# Fitting an antibody to a bacterial glutaredoxin domain

Let's begin with a methionine. It sits in a loop of our target, a bacterial glutaredoxin domain-containing protein, and aromatic rings from both chains of an antibody Fv gather around it.

Here is the target: MEKPNIIAYMKPSCGWSNGVRAVMQKYDLPFEDRDIINDPSQRQEMIQKTGQMLQPCVEVNGNMLADVSGEEVEAYLLANSLVGNTDREAGAPTNQPCENEMSESEISFR

And here is our starting antibody: VH: QVQLVQSGAEVKKPGASVKVSCKASGYTFTKFFMHWVRQAPGQGLEWMGYIFAKNGNIKYNEKFKGKATMTSDTSASTAYMELSSLRSDDTAVYYCARDDDTSTALRYWGQGTTVTVSS VL: DIVMTQSPSTLSASVGDRVTITCKASQSVYIYFAWYQQKPGKAPKLLISDATKLQSGVPSRFSGSGSGTEFTLTISSLQPDDFATYFCQQYLDLPFTFGQGTKLEIK

This is the structural model for those sequences.
Amino acid sequence: MEKPNIIAYMKPSCGWSNGVRAVMQKYDLPFEDRDIINDPSQRQEMIQKTGQMLQPCVEVNGNMLADVSGEEVEAYLLANSLVGNTDREAGAPTNQPCENEMSESEISFR
Amino acid sequence: QVQLVQSGAEVKKPGASVKVSCKASGYTFTKFFMHWVRQAPGQGLEWMGYIFAKNGNIKYNEKFKGKATMTSDTSASTAYMELSSLRSDDTAVYYCARDDDTSTALRYWGQGTTVTVSS
Amino acid sequence: DIVMTQSPSTLSASVGDRVTITCKASQSVYIYFAWYQQKPGKAPKLLISDATKLQSGVPSRFSGSGSGTEFTLTISSLQPDDFATYFCQQYLDLPFTFGQGTKLEIK
């Protein structure tokens, strides 16, 4: 069975982004990790493709999942039979925010 | 050549509403964000929010929720911003601006629309 | 909200001077930072994006430096056309925020 083609637009280090990476590791899924912090063109590409500025955004076989957690990506993959069930566990939480996004004045988003 | 042309100056009484237009040309209207920026007399710049015309995604600066309503008409390549329940401290120049091709810095600006609220 | 603080608020200088304007962010914005010039009665003009990227048509005497929380705009040899107000802006996180402005005046 051929693995899905995955492109992920994410921060290098952030709870939301690490949750997505943990799902990729759990199912042994190769993916392109597009760094939206250190590569401004990747950030702009994400924004243009999704029409919004929040991350992570994960494209699976050309289908864009905008502003998603690792948990949401996993649910999508299972629901679409793109992965099978596994006993492997994610090496990091799959639904946890980035630490710096929890300020009182910016409670909301990634 | 990208161009943003805004509607003309408005003089309004407190309690009224005003709708400012921003007509875009020289690019594919649905591929870029349209931002609105306020500048009160003698003051700095305040980002008010954006709209993405392709899907209608809107984000407001929390300061302007309930005051400003952003819309667009893709067939006319025009963005709109309506200000409701006007007060004298809504007196300002209002700019529309489009993001850059490779960043979200504001590359292209309309000429500004002066809204004056006085009794 | 990420607070952008410019210094100085007003700067008096002469033609030919080298001037610097500083902007500090209340938290890291990495390189997602721009400088704008505004003349009275005109819309702002983007000078520099991504902290250091000079925009097409902007004279090379303008340069930007910095990353993270501290950024500097430098004009190497001030010209009469450069007397204006300068604004910094971060565009990492919503709401986008501007500095309060630096008015550059003729001495």
């Amino acid at each position: 069975m051929e693995k899905p083609n995955i492109i992920a637009y994410m921060k290098p280090s952030c709870g939301w982004s690490n949750g997505v990476r943990a799902v990729m590791q759990k199912y042994d899924l190769p993916f392109e990790d597009r760094d939206i912090i250190n590569d401004p063109s990747q950030r702009q590409e994400m924004i243009q493709k999704t029409g919004q500025m929040l991350q992570p955004c994960v494209e699976v076989n050309g289908n864009m999942l905008a502003d998603v957690s690792g948990e949401e990506v996993e649910a999508y993959l299972l629901a679409n039979s793109l992965v099978g069930n596994t006993d492997r566990e994610a090496g990091a939480p799959t639904n946890q925010p980035c630490e710096n996004e929890m300020s009182e004045s910016e409670i909301s988003f990634r | 050549q990208v161009q943003l042309v805004q509607s003309g100056a408005e003089v309004k009484k407190p309690g009224a509403s005003v709708k400012v237009s921003c007509k875009a040309s020289g690019y594919t209207f649905t591929k870029f964000f349209m931002h609105w920026v306020r500048q009160a007399p003698g003051q700095g710049l305040e980002w008010m929010g954006y709209i993405f015309a392709k899907n209608g995604n809107i984000k407001y600066n929390e300061k302007f929720k309930g005051k400003a309503t952003m819309t667009s008409d893709t067939s006319a390549s025009t963005a709109y911003m309506e200000l409701s329940s006007l007060r004298s401290d809504d007196t300002a120049v209002y700019y529309c601006a489009r993001d850059d091709d490779t960043s979200t810095a504001l590359r292209y600006w309309g000429q500004g629309t002066t809204v004056t609220v006085s009794s | 909200d990420i607070v952008m603080t410019q210094s100085p608020s007003t700067l008096s200088a002469s033609v030919g001077d080298r001037v610097t304007i500083t902007c500090k962010a209340s938290q890291s914005v990495y390189i997602y930072f721009a400088w704008y010039q505004q003349k009275p009665g005109k819309a702002p003009k983007l000078l520099i994006s991504d902290a250091t990227k000079l925009q097409s048509g902007v004279p090379s005497r303008f340069s930007g430096s910095g990353s993270g929380t501290e950024f500097t705009l430098t004009i190497s040899s001030l010209q009469p056309d450069d007397f204006a107000t300068y604004f910094c802006q971060q565009y990492l996180d919503l709401p986008f925020t501007f500095g309060q402005g630096t008015k550059l005046e003729i001495k």

Every structure and outcome we discuss is computed, not measured. Antibody residues carry HC or LC, for heavy or light chain, and unprefixed residues belong to the target. Numbering runs sequentially along each chain, without an antibody scheme.

Our methionine is M53, surrounded by HC F33, HC Y50, HC T104 and LC F96. Nearby, HC F52 and HC N57 meet G51, while the light chain reaches I36, I37 and the helical residues P40 and R43.

## Trial 1: HC F32Y + S103N

Following HC F32Y + S103N, the target is predicted to be bound better than by the starting design. In CDR-H3, the serine only grazes Q44, whereas the longer asparagine rests against I47. Neither ring at HC 32 makes steady contact. The added packing may help, though we cannot separate the changes. Both enter the running best.

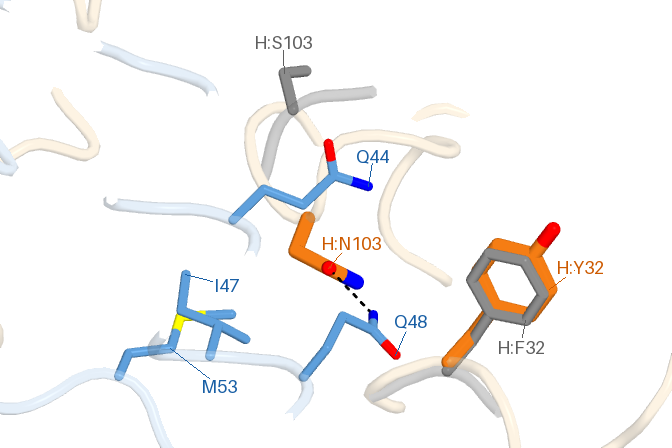
HC F32Y + S103N near I47 and Q44, with the old binder laid onto the new pose, old side chains gray, new ones orange and target residues blue. Each close-up shows one of several predicted models, with close polar atoms joined by dashes; the text counts only contacts that most of the models share.

## Trial 2: LC Y32F + D93E

Next to the running best, the LC Y32F + D93E variant is predicted to bind worse. Phenylalanine in CDR-L1 still lies against I37 and R43, but without the hydroxyl it loses the hydrogen bonds to the I36 and I37 backbone. Glutamate in CDR-L3 preserves the aspartate's salt bridge to K11 and hydrogen bond to N100. So suspicion falls on the missing hydroxyl, and neither change stays.

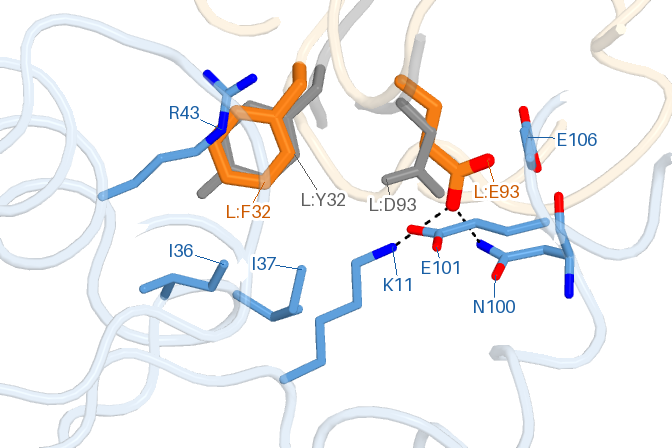
LC Y32F + D93E with I36, I37, R43, K11 and N100.

## Trial 3: HC D101S + LC D93Q

The expected effect of HC D101S + LC D93Q is much weaker binding. HC 101 still bonds to Q44, using backbone atoms that serine also has. Neutral glutamine at LC 93, however, loses both K11 and N100, and the pose shifts. This suggests the acid is worth having, even near the like-charged E101. We keep both aspartates.

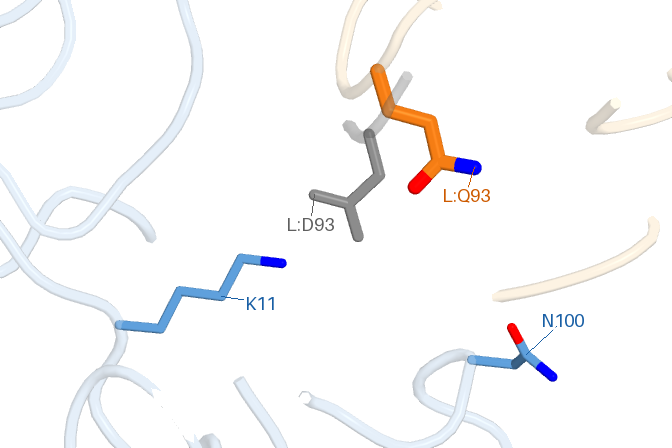
LC D93Q with K11 and N100.

## Trial 4: HC H35Y + LC Y32V

Following HC H35Y + LC Y32V, modelled binding is far worse. Tyrosine in CDR-H1 presses on M53, which histidine only brushes, but HC Y50 loses its hydrogen bond to the M53 backbone and HC K59 leaves L54. Meanwhile, the short valine gives up I36 and I37 and scarcely reaches R43. Crowding around M53 and a gap at LC 32 may both contribute. We drop the pair.

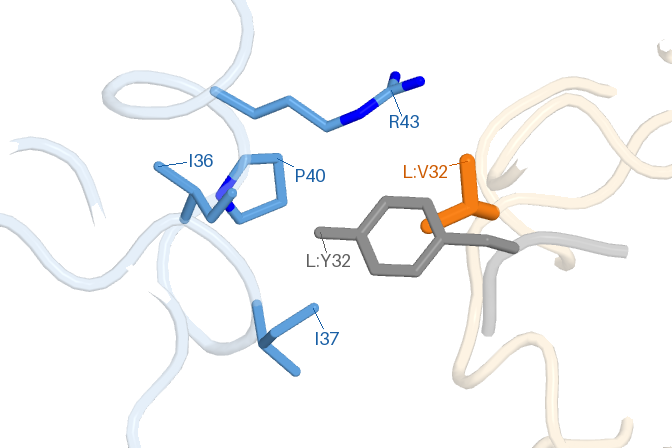
LC Y32V with I36, I37, P40 and R43.

## Trial 5: HC T102D + T104F

Next to the running best, HC T102D + T104F is computed to bind far worse, so it is discarded. These CDR-H3 threonines lightly touch Q44 and R43, respectively. The variant cannot be placed reliably, so we have no new contacts to read. Perhaps a ring is too bulky at HC 104.

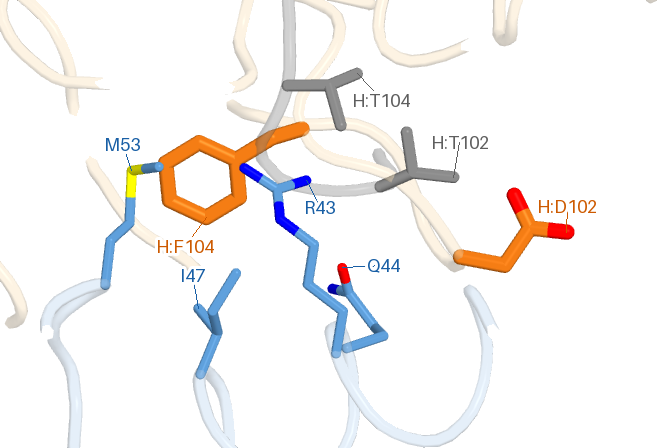
HC T102D + T104F with R43, Q44, I47 and M53.

## Trial 6: HC F33L + HC N55S + LC D93Y

The predicted effect of HC F33L + HC N55S + LC D93Y is that binding weakens. The HC F33 ring spans I47, G51, Q52 and M53, while leucine reaches only I47. Serine loses faint contact with T50 and G51, and tyrosine loses K11 and N100.

The pose shifts: CDR-H3 gains hydrogen bonds to Q44 and Q48, while CDR-H2 loses its bonds to G51 and M53 and its packing on L54. That appears a poor exchange, and nothing carries forward.

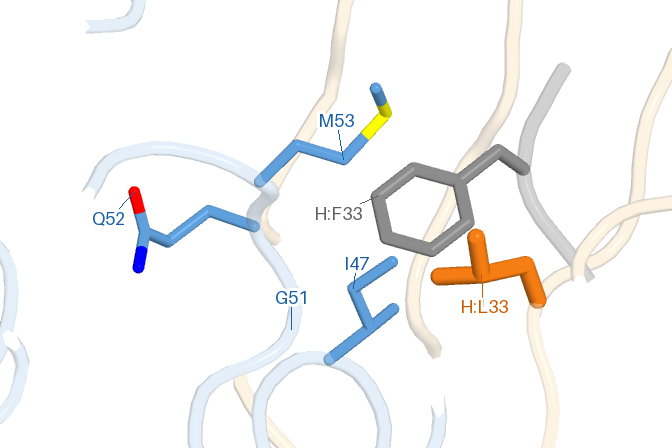
HC F33L with I47, G51, Q52 and M53.

## Trial 7: HC F33M + D101G

Following HC F33M + D101G, the target is expected to be bound worse than by the running best. Methionine keeps G51 and Q52 but loses I47 and M53, suggesting that a flexible chain covers this patch less well than a flat ring. Glycine loses the backbone bond to Q44, possibly by loosening CDR-H3. Neither is retained.

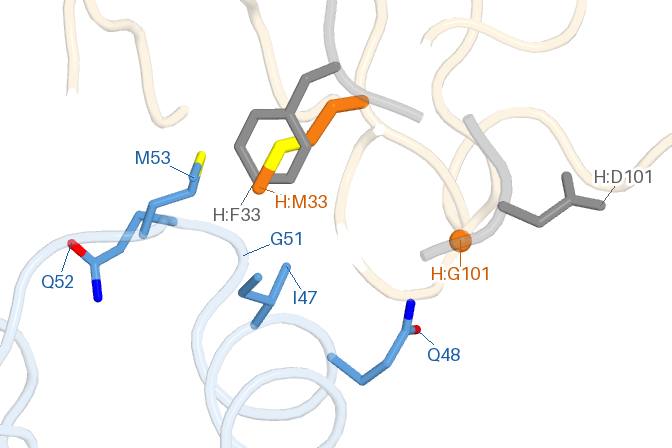
HC F33M + D101G with I47, Q48, G51, Q52 and M53.

## Trial 8: HC Y50D + D99Y

Beside the running best, HC Y50D + D99Y has far worse predicted binding and is set aside. HC Y50 both cradles M53 and bonds to its backbone, while HC D99 has no steady target contact. No dependable pose emerges for the variant. A short acid probably suits the greasy methionine poorly, though the new tyrosine could also disturb CDR-H3.

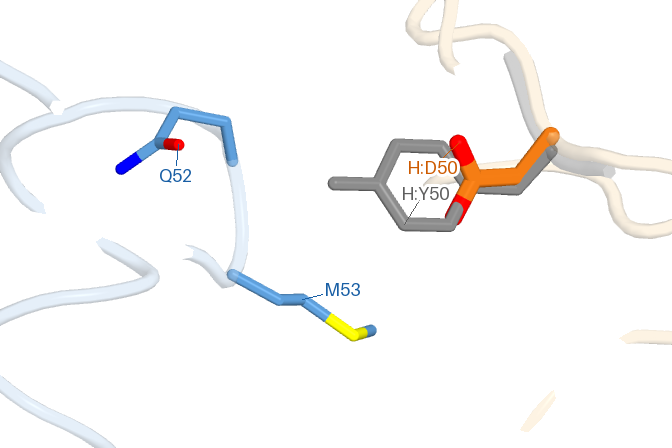
HC Y50D laid onto the earlier pose, with Q52 and M53.

## Trial 9: HC F52H + LC Q27N

The computed effect of HC F52H + LC Q27N is stronger binding. Histidine in CDR-H2 lies against G51, as phenylalanine does, while the shorter amide in CDR-L1 draws back from N100. A smaller, more polar ring may suit glycine's exposed backbone, but the contacts show no obvious gain. Both changes join the running best.

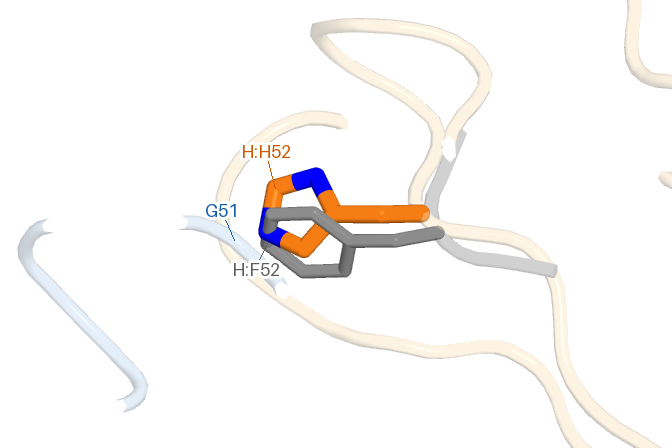
HC F52H with G51.

## Trial 10: HC F33S + Y50L

Following HC F33S + Y50L, predicted binding falls far below the running best. These changes remove two rings flanking M53, along with the hydroxyl that bonds to its backbone. The variant's placement is uncertain, but serine and leucine plausibly leave the methionine poorly enclosed. We keep the rings.

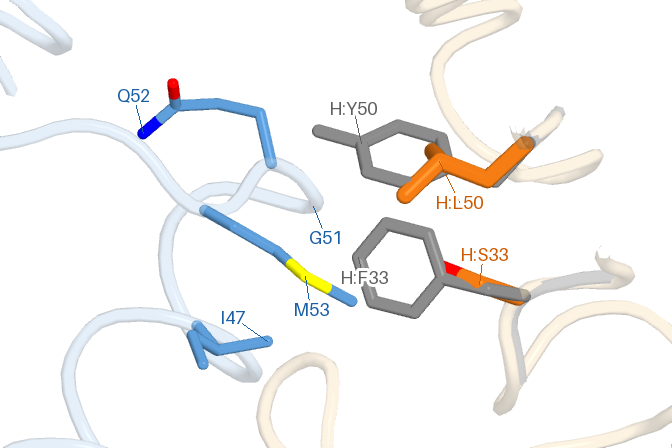
HC F33S + Y50L laid onto the earlier pose, with I47, G51, Q52 and M53.

## Trial 11: HC H52K + HC N103S + LC N27Q

Next to the running best, HC H52K + HC N103S + LC N27Q is expected to bind far worse. Lysine still meets G51, and the two reversions leave glancing contacts with Q44 and N100 as they are. Elsewhere, LC L92 gains a backbone bond to R43, and HC K59 loses L54. These contacts hardly explain so large a drop. The running best stands.

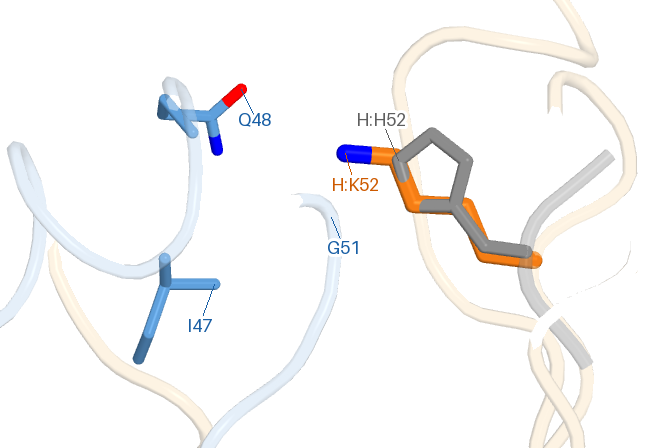
HC H52K with I47, Q48 and G51.

## Trial 12: HC N55Y + HC T102H + LC D93H

The modelled effect of HC N55Y + HC T102H + LC D93H is weaker binding. Yet tyrosine settles onto T50 and G51, which asparagine only skims, and bonds to the Q48 and K49 backbone. HC N57 gains contacts too, and HC 102 stays marginal. But LC 93 trades K11 and N100 for packing against F109. Losing the salt bridge may outweigh all those additions, and we keep none of the changes.

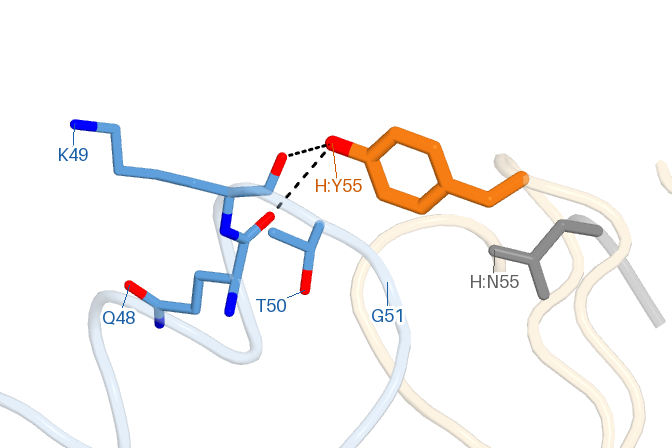
HC N55Y with Q48, K49, T50 and G51.

## Trial 13: HC N57D + HC T104Y + LC L92F

Following HC N57D + HC T104Y + LC L92F, the target is predicted to be bound far worse. In the running best, which stays, HC N57 bonds to the G51 backbone, HC T104 bonds to R43 and touches M53, and LC L92 grazes I37 and R43. The variant gives no trustworthy pose. Two new rings might crowd R43, and aspartate lacks asparagine's side-chain hydrogen bond donor.

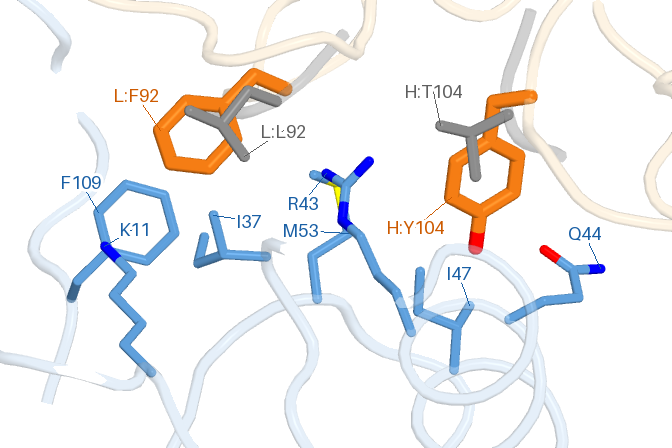
HC T104Y + LC L92F with I37, R43, Q44, I47 and M53.

## Trial 14: HC N55S + I58T + K59D

Next to the running best, HC N55S + I58T + K59D is predicted to bind better. All three sit in CDR-H2. Serine loses a faint touch on T50 but still brushes G51, HC 58 has no steady contact either way, and aspartate barely reaches L54, where lysine packs. The contacts do not explain the improvement, and the three carry forward together.

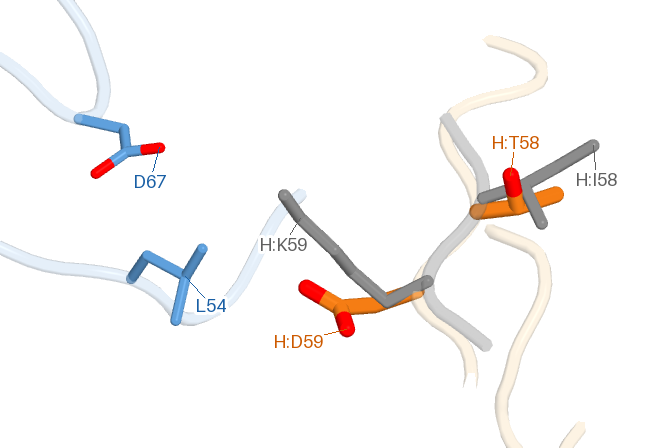
HC I58T + K59D with L54 and D67.

## Trial 15: HC H52K + S55N

The expected effect of HC H52K + S55N is much weaker binding, so neither is kept. Beforehand, histidine rests on G51 and serine skims it. Afterward, there is no reliable pose. Both variants with HC K52 fare much worse, hinting that a long, charged chain suits this spot poorly, although neither isolates it.

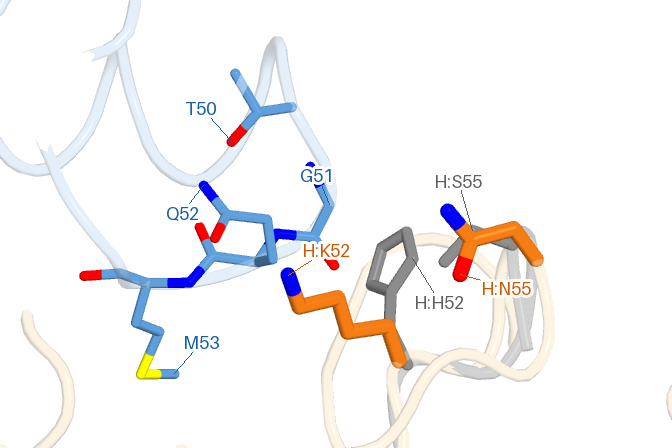
HC H52K + S55N laid onto the earlier pose, with T50, G51, Q52 and M53.

## What this target wants

The overall best comes from trial 14: VH: QVQLVQSGAEVKKPGASVKVSCKASGYTFTKYFMHWVRQAPGQGLEWMGYIHAKSGNTDYNEKFKGKATMTSDTSASTAYMELSSLRSDDTAVYYCARDDDTNTALRYWGQGTTVTVSS VL: DIVMTQSPSTLSASVGDRVTITCKASNSVYIYFAWYQQKPGKAPKLLISDATKLQSGVPSRFSGSGSGTEFTLTISSLQPDDFATYFCQQYLDLPFTFGQGTKLEIK

It carries HC F32Y + F52H + N55S + I58T + K59D + S103N and LC Q27N. Its predicted binding is far better than the starting design's, and its interface is modelled with confidence.

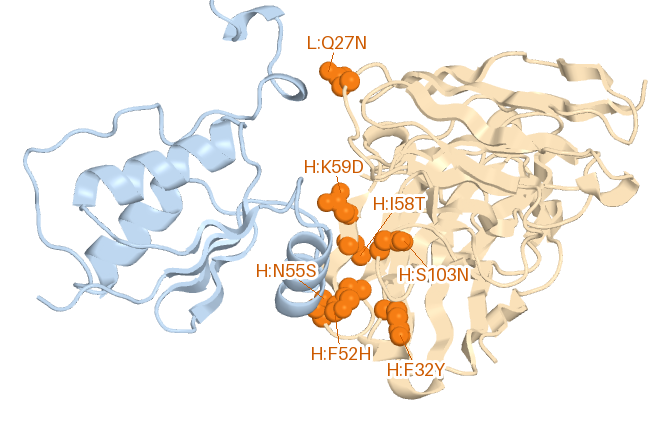
The whole final complex, with the target pale blue, the binder pale orange and side chains that differ from the start as orange spheres.

So what do we take away? The predictions favor aromatic rings around M53: HC F33, LC F96 and HC Y50, whose hydroxyl can reach the backbone. They favor tyrosine at LC 32 for the I36 and I37 backbone, and an acid at LC 93 for K11 and N100. Beside G51, they favor a compact ring at HC 52 and an amide at HC 57, and between R43 and M53, a small polar residue at HC 104.

Because the changes come in groups, each preference is an inference. Still, the predictions argue against stripping the central rings, neutralizing LC 93, putting lysine at HC 52 or adding bulk at HC 104. They favor preserving the core contacts and making modest changes around the rim.